The target is 50S ribosomal protein L11 from Nephromyces sp. ex Molgula occidentalis.

Target sequence: MIKKLISTIILHLKAAQAQPNSFLGSILGPYGINIINFCKEYNSITSSFQDLIVPVNILIYSDKTYVLKLKTPTTYSLINKYINENSKRNLTKEQINKIIKIKIKDFPLLNISNIKKNIYQIARSLRVTYEF

Starting minibinder sequence: SEEEERREEEEMLRFAREDFGGYSEEEYRRKSRRFREVFYRMRPMFRAQGFSLRKALILALEEALEEVREEEAARQ

Every structure and every change in binding described here is a computed prediction, not a measurement.

## Design 1: D19Q/K55E

D19Q in the binder's first helix and K55E in its third leave predicted binding about the same. D19 only grazes target K117 and Q121, whereas glutamine hydrogen-bonds to Q121. Glutamate at 55 still lies against target Y76 and adds a hydrogen bond to it. Losses elsewhere, including binder E11's salt bridge to target R127, may offset these gains. The starting sequence remains the baseline.

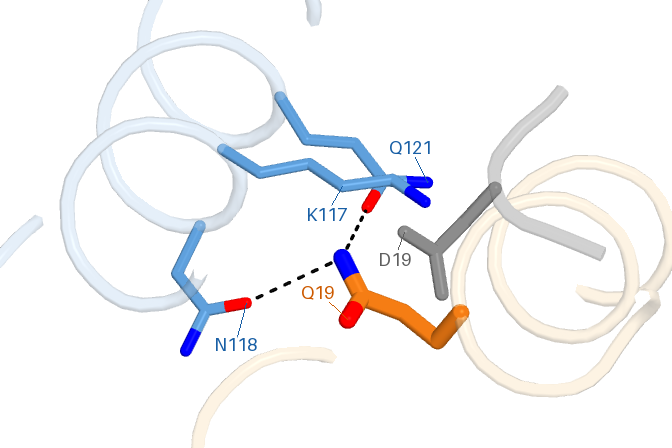
D19Q near target K117, N118 and Q121, with the old side chain gray, the new one orange and target residues blue. Only one of the repeated predictions is pictured each time, with dashes for its possible hydrogen bonds; some don't hold up in repeat predictions, and the text doesn't count them.

## Design 2: M12L

The first-helix swap M12L is computed to be neutral. Leucine rests against target S125 as methionine does, so either hydrophobic side chain seems adequate for this contact. The baseline keeps M12.

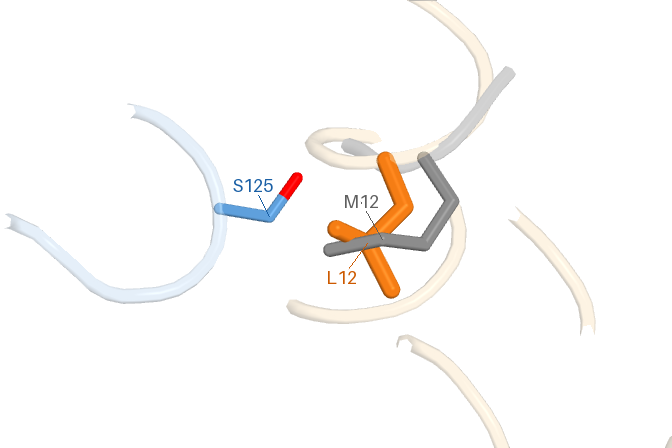
M12L beside target S125.

## Design 3: F51S/E70A

With F51S in the loop before the third helix and E70A within that helix, the binder is about as likely to bind, by the model. The smaller side chains give up F51's contact with target I53 and E70's with target F107. Either those contacts matter little, or new hydrogen bonds from binder D19 and Y23 compensate. Neither swap is kept.

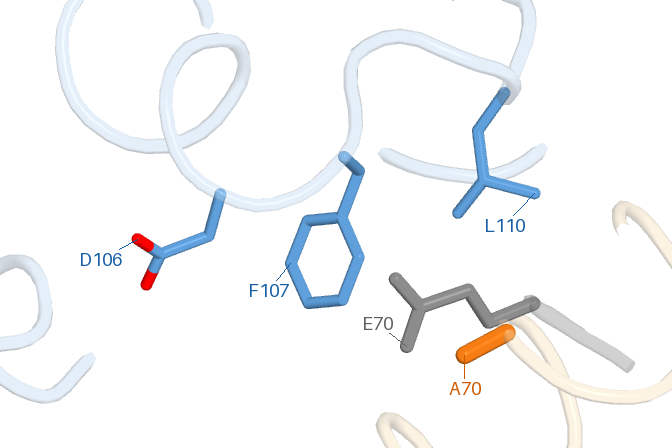
E70A near target D106, F107 and L110.

## Design 4: A73G

A73G, near the end of the third helix, is expected to leave affinity essentially unchanged. Alanine's methyl group touches L109 in a target loop, which glycine scarcely reaches. That small hydrophobic contact appears dispensable, and the baseline stays as it is.

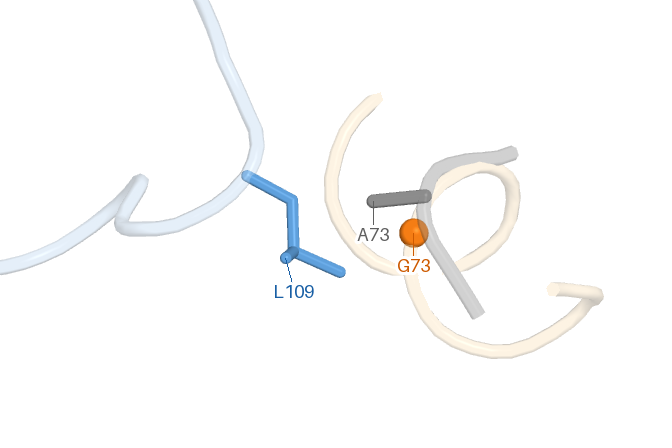
A73G beside target L109, with the old binder laid onto the new pose.

## Design 5: F51Q

The loop swap F51Q is predicted to bind about as well as the baseline and is not retained. Phenylalanine leans on target I53, while glutamine finds no lasting partner; elsewhere, binder M45 gains contact with target L11 and F23. Together with the earlier serine variant, this suggests that the ring is not essential here.

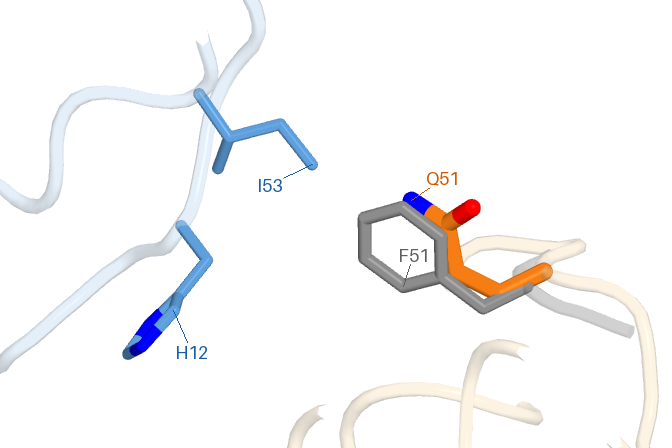
F51Q near target H12 and I53.

## Design 6: E66W

E66W, in the third helix, is predicted to bind better. Glutamate forms a salt bridge with target K103 and touches F107. Tryptophan gives up the charge pairing but spreads across target K103, F107, L110, I115 and N118, and the backbone of binder L65 gains a hydrogen bond to N118.

A broad indole ring can cover both hydrophobic side chains and the carbon stretch of a lysine. Burying that surface probably outweighs the salt bridge and the lost hydrogen bond between binder R69 and target Q121. E66W joins the baseline.

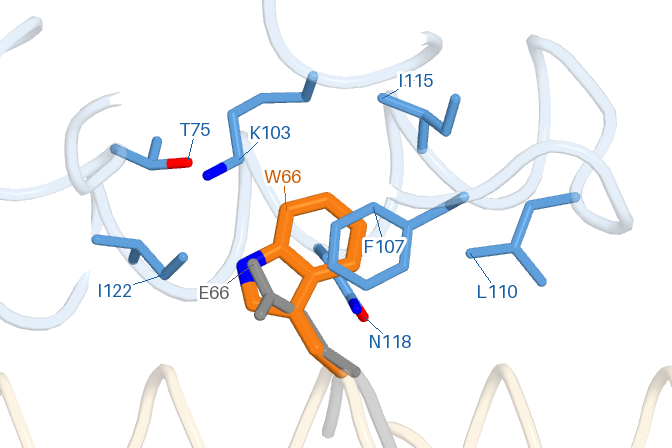
E66W among target K103, F107, L110, I115 and N118.

## Design 7: K55F

K55F, early in the third helix, is computed to be unfavorable. Both side chains lie against target Y76, so the ring finds no new partner, and binder Q49 loses its hydrogen bond to the backbone of target H12. The local contacts do not explain the decline, but they show that pairing aromatic rings is no guarantee of a gain. K55 stays.

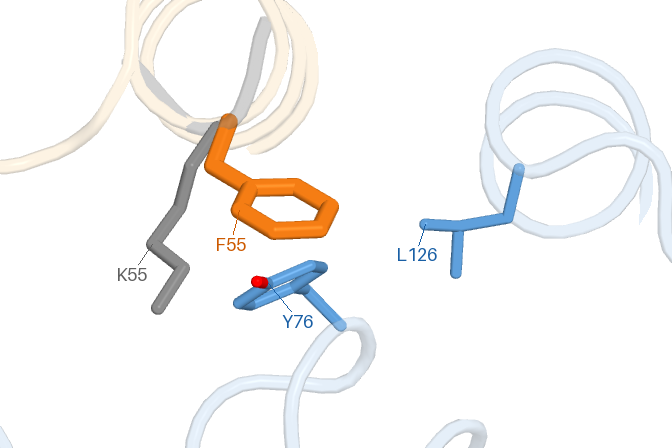
K55F near target Y76 and L126.

## Design 8: E63R/R69L

Combining E63R and R69L in the third helix makes no clear difference to predicted binding. Position 63 trades its hydrogen bond and packing with target H12 for contact with target I10. Leucine at 69 still touches target L110 and N114 but no longer reaches K117 or N118. Losing the hydrogen bond to N118 may be balanced by removing a positive charge beside K117. The baseline is unchanged.

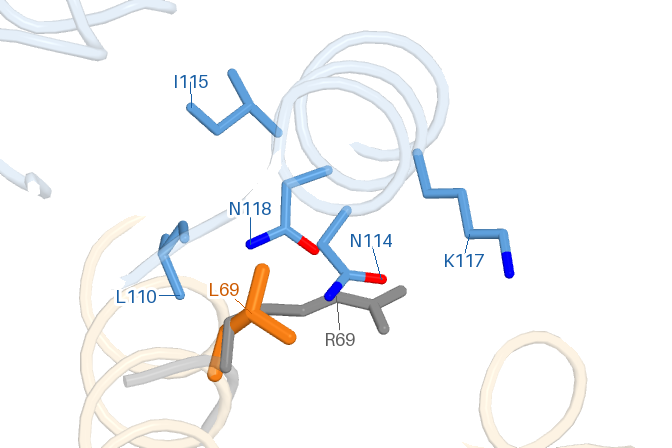
R69L near target L110, N114, K117 and N118.

## Design 9: L65Y/W66I

The neighboring third-helix swaps L65Y/W66I are expected to reduce affinity sharply. Tyrosine at 65 touches target N118 and Q121, but the backbone hydrogen bond to N118 disappears. Of the target patch that tryptophan covers, isoleucine reaches only F107. A short, branched side chain probably cannot span this surface, although either swap could contribute to the loss. Both are discarded.

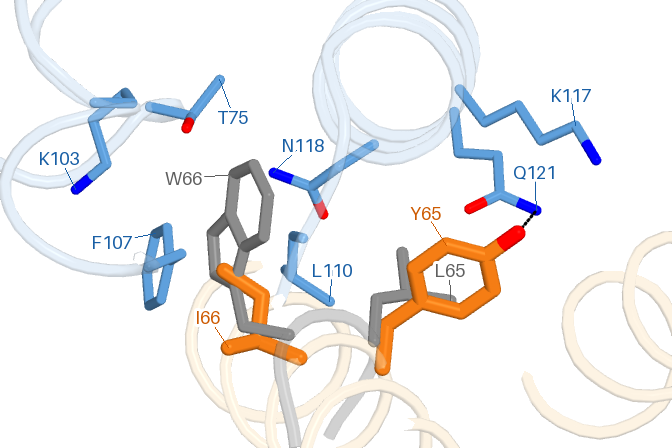
L65Y/W66I near target K103, F107, L110, N118 and Q121.

## Design 10: E11Q/E62Y

With E11Q in the first helix and E62Y in the third, the binder is far less likely to bind, by the model. Glutamine at 11 loses the salt bridge to target R127. E62 hydrogen-bonds to the backbone of target T75 and Y76 and to the T75 side chain; tyrosine abandons that network and bonds to the backbone of target Q121.

Because the E11 bridge also vanishes in neutral designs, position 62 is the likelier cause. Target T75 and Y76 begin a helix, where exposed backbone NH groups typically welcome a carboxylate. The baseline keeps both glutamates.

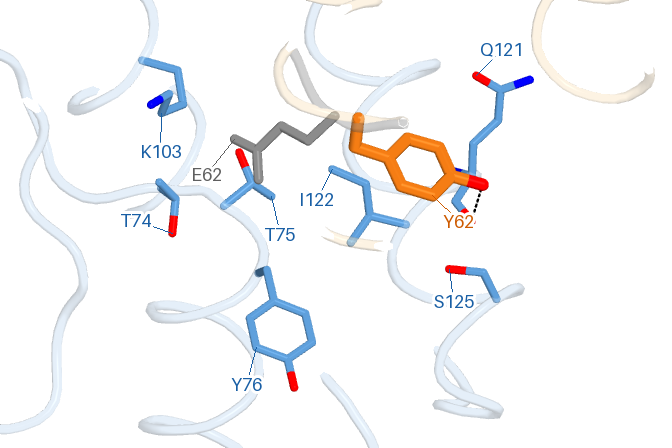
E62Y among target T74, T75, Y76, Q121 and I122.

## Design 11: E11D/Q49F

E11D in the first helix and Q49F in the second are computed to be neutral together. The shorter aspartate does not hold the bridge to target R127. Q49 hydrogen-bonds to the backbone of target H12 and touches F23, whereas phenylalanine nestles against target L13, F23 and L24. Hydrophobic packing may be replacing polar bonds with no net gain. Neither swap carries forward.

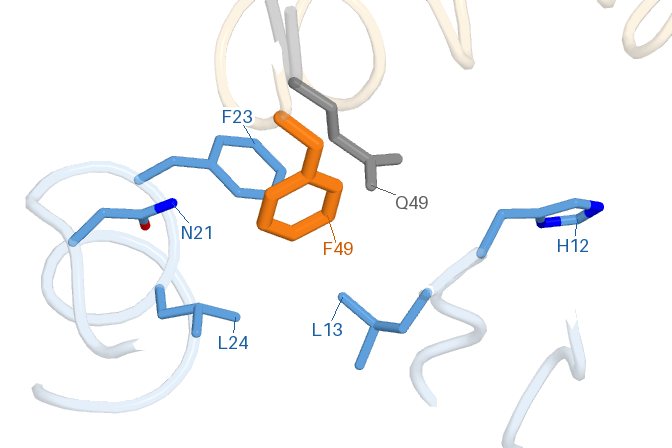
Q49F near target H12, L13, F23 and L24.

## Design 12: F15D/L59I

Expected affinity holds roughly steady with F15D in the first helix and L59I in the third. Aspartate exchanges F15's contacts with target Q121, R124 and S125 for a salt bridge to R127. Isoleucine keeps L59's contact with target Y76 but loses I53 and T74. Binder D19 also takes over from E18 in pairing with target R124, so rearranged charge pairs may mask a packing cost. The baseline stands.

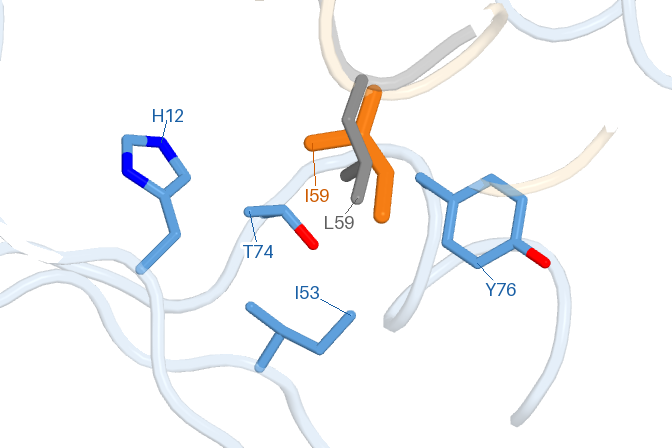
L59I near target I53, T74 and Y76.

## Design 13: E62L/E63K

E62L/E63K, in the middle of the third helix, is predicted to bind far worse and is dropped. The model cannot place this binder reliably, so its new contacts are unknown. Leucine cannot make E62's hydrogen bonds to target T75 and Y76, and lysine reverses the charge beside target H12. Since arginine at 63 is tolerated in an earlier pair, suspicion falls mainly on E62L.

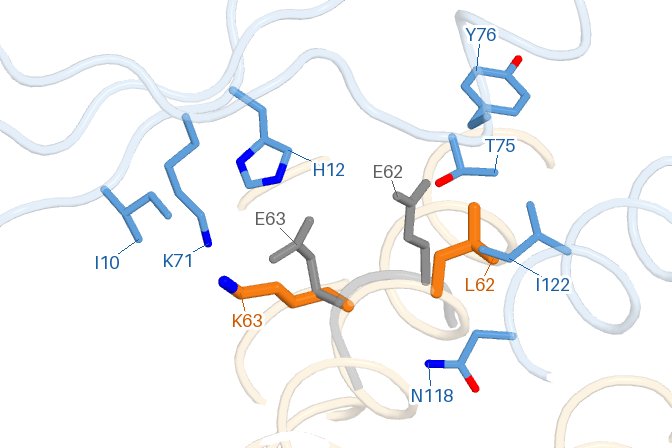
E62L/E63K laid onto the earlier design's pose, near target H12, K71, T75 and Y76.

## Design 14: D19F/Q49G

D19F in the first helix and Q49G in the second are together expected to enhance affinity. Where aspartate hardly meets the target, phenylalanine lies along target Q121, R124 and S125 and makes a backbone hydrogen bond to R124. Glycine gives up Q49's contacts with target H12 and F23, and its backbone bonds to target K14.

The surroundings adjust too: binder E18 replaces E11 as the partner of target R127, and binder M42 and P44 meet target H12 and F23, respectively. The ring may bury the carbon portions of polar side chains while glycine allows a closer backbone approach, but neither swap is tested alone. Both join E66W in the baseline.

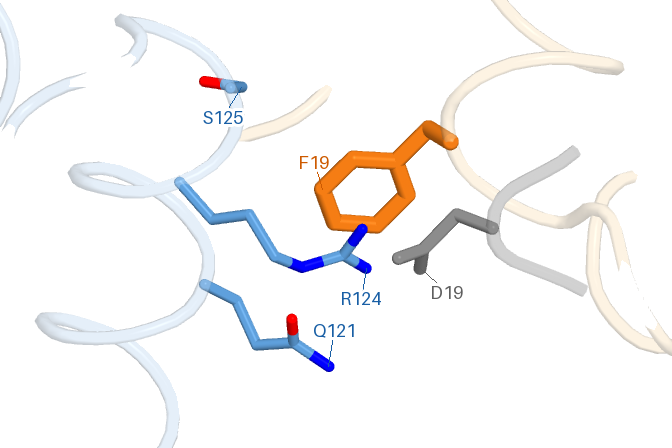
D19F near target Q121, R124 and S125, with the old binder laid onto the new pose.

## Design 15: K55N/A73I

K55N/A73I, at opposite ends of the third helix, is computed to be strongly unfavorable. Asparagine stays against target Y76, adds a hydrogen bond to it and removes a positive charge near target K14. Isoleucine touches target L109 as alanine does. These local contacts do not account for the result, though binder F19's loss of contact with target R124 may contribute. The pair is set aside.

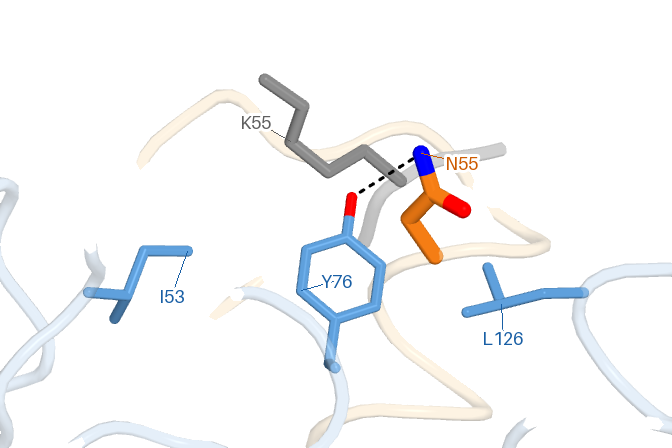
K55N near target I53, Y76 and L126.

## Design 16: L59V

The third-helix swap L59V makes the binder less likely to bind, by the model. Leucine spans target I53, T74 and Y76, while the shorter valine reaches only Y76; binder F19 also loses its backbone bond to target R124. Reduced reach is a plausible cause, but isoleucine loses the same packing in a neutral design, where F15D may compensate. L59 is retained.

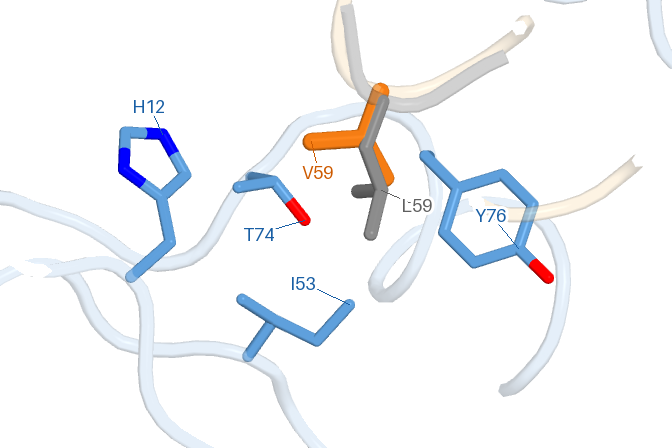
L59V near target I53, T74 and Y76.

## Design 17: F51E/E62L

Pairing F51E in the loop with E62L in the third helix gives a design predicted to bind much worse. Glutamate at 51 loses the ring's contacts with target K14 and I53. Leucine at 62 touches target I122 and L126 but forfeits the hydrogen bonds to T75 and Y76, and the binder shifts on the target. Earlier polar replacements of F51 are tolerated, which again points toward position 62. Neither swap is kept.

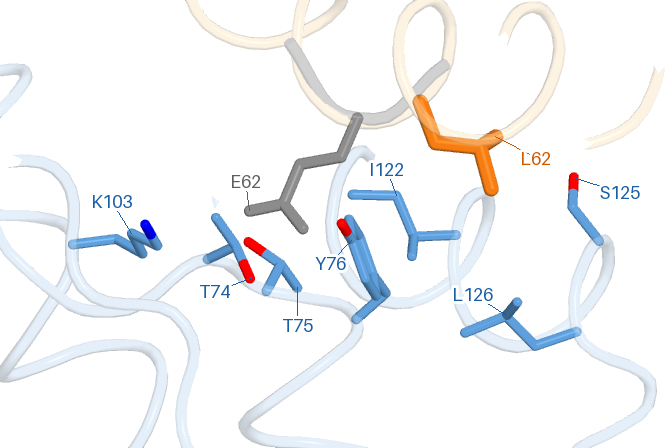
E62L among target T75, Y76, I122 and L126.

## Design 18: L59H/W66M

L59H/W66M, both in the third helix, is expected to reduce affinity greatly. Histidine keeps contact with target T74 and Y76 and hydrogen-bonds to T74, but loses I53. Methionine holds target F107 and N118 while letting go of K103, L110 and I115. Like isoleucine, it seems a poor substitute for the broad indole, though the swap at 59 may share the cost. The baseline keeps L59 and W66.

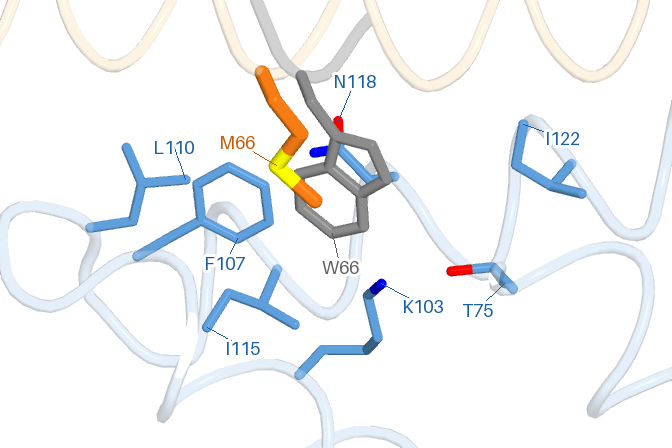
W66M among target K103, F107, L110, I115 and N118.

## Design 19: E62A

On its own, the third-helix swap E62A is computed to be highly unfavorable. Alanine still touches target I122 but loses the packing with T74 and T75 and the hydrogen bonds to T75 and Y76. New second-helix contacts with target H12, N21 and F23 do not make up the difference. This single swap supports what the tyrosine and leucine variants suggest: the carboxylate probably anchors the binder. E62 stays.

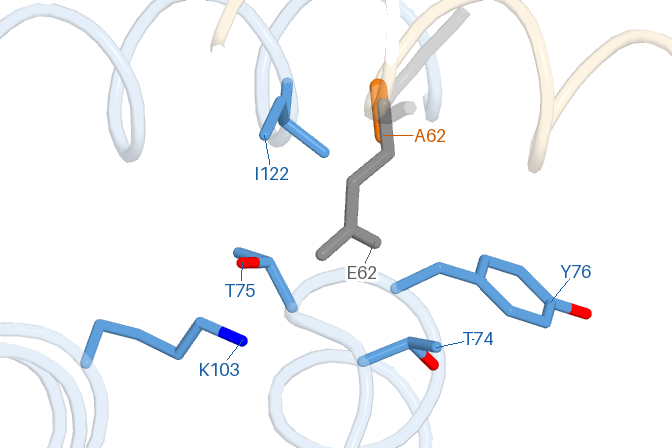
E62A near target T74, T75, Y76 and I122.

## The final design

The best design overall is design 14, which carries D19F/Q49G/E66W and is predicted to bind far better than the starting minibinder, with a confidently modelled interface.

Final sequence: SEEEERREEEEMLRFAREFFGGYSEEEYRRKSRRFREVFYRMRPMFRAGGFSLRKALILALEEALWEVREEEAARQ

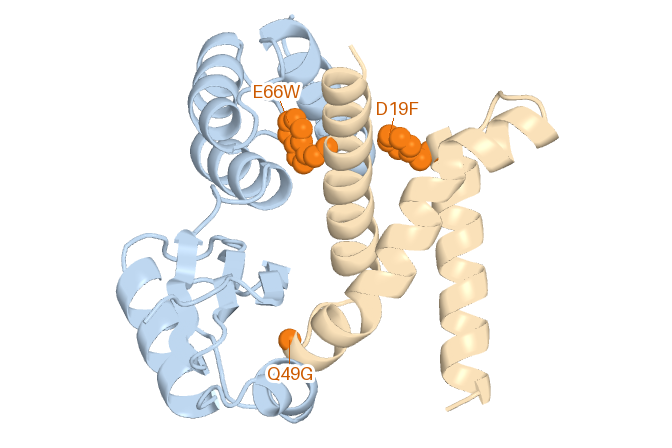
The whole final complex, with the target pale blue, the binder pale orange and the side chains that differ from the start as orange spheres.

## What this target wants from a binder

The predictions favor an interface built on the binder's third helix. Position 62 calls for glutamate, hydrogen-bonded to the start of the target helix at T75 and Y76. Position 66 does best with tryptophan, broad enough to cover the patch around target F107, L110 and I115. Nearby, the model prefers leucine to valine at 59, where leucine spans target I53, T74 and Y76, and lysine to phenylalanine at 55.

On the other helices, the predictions favor phenylalanine at 19, against target Q121, R124 and S125, together with glycine at 49, beside target K14. Binder positions 11, 12, 15, 51, 63, 69, 70 and 73 each accept at least one replacement with little predicted change, though often only as tested in a pair.

The predictions argue most strongly against replacing binder E62 with a nonpolar or aromatic side chain. They also disfavor the pairs that shrink W66 to isoleucine or methionine, and the combination K55N/A73I. In these models, new contacts elsewhere do not rescue a design that gives up the glutamate's hydrogen bonds or the tryptophan's broad packing.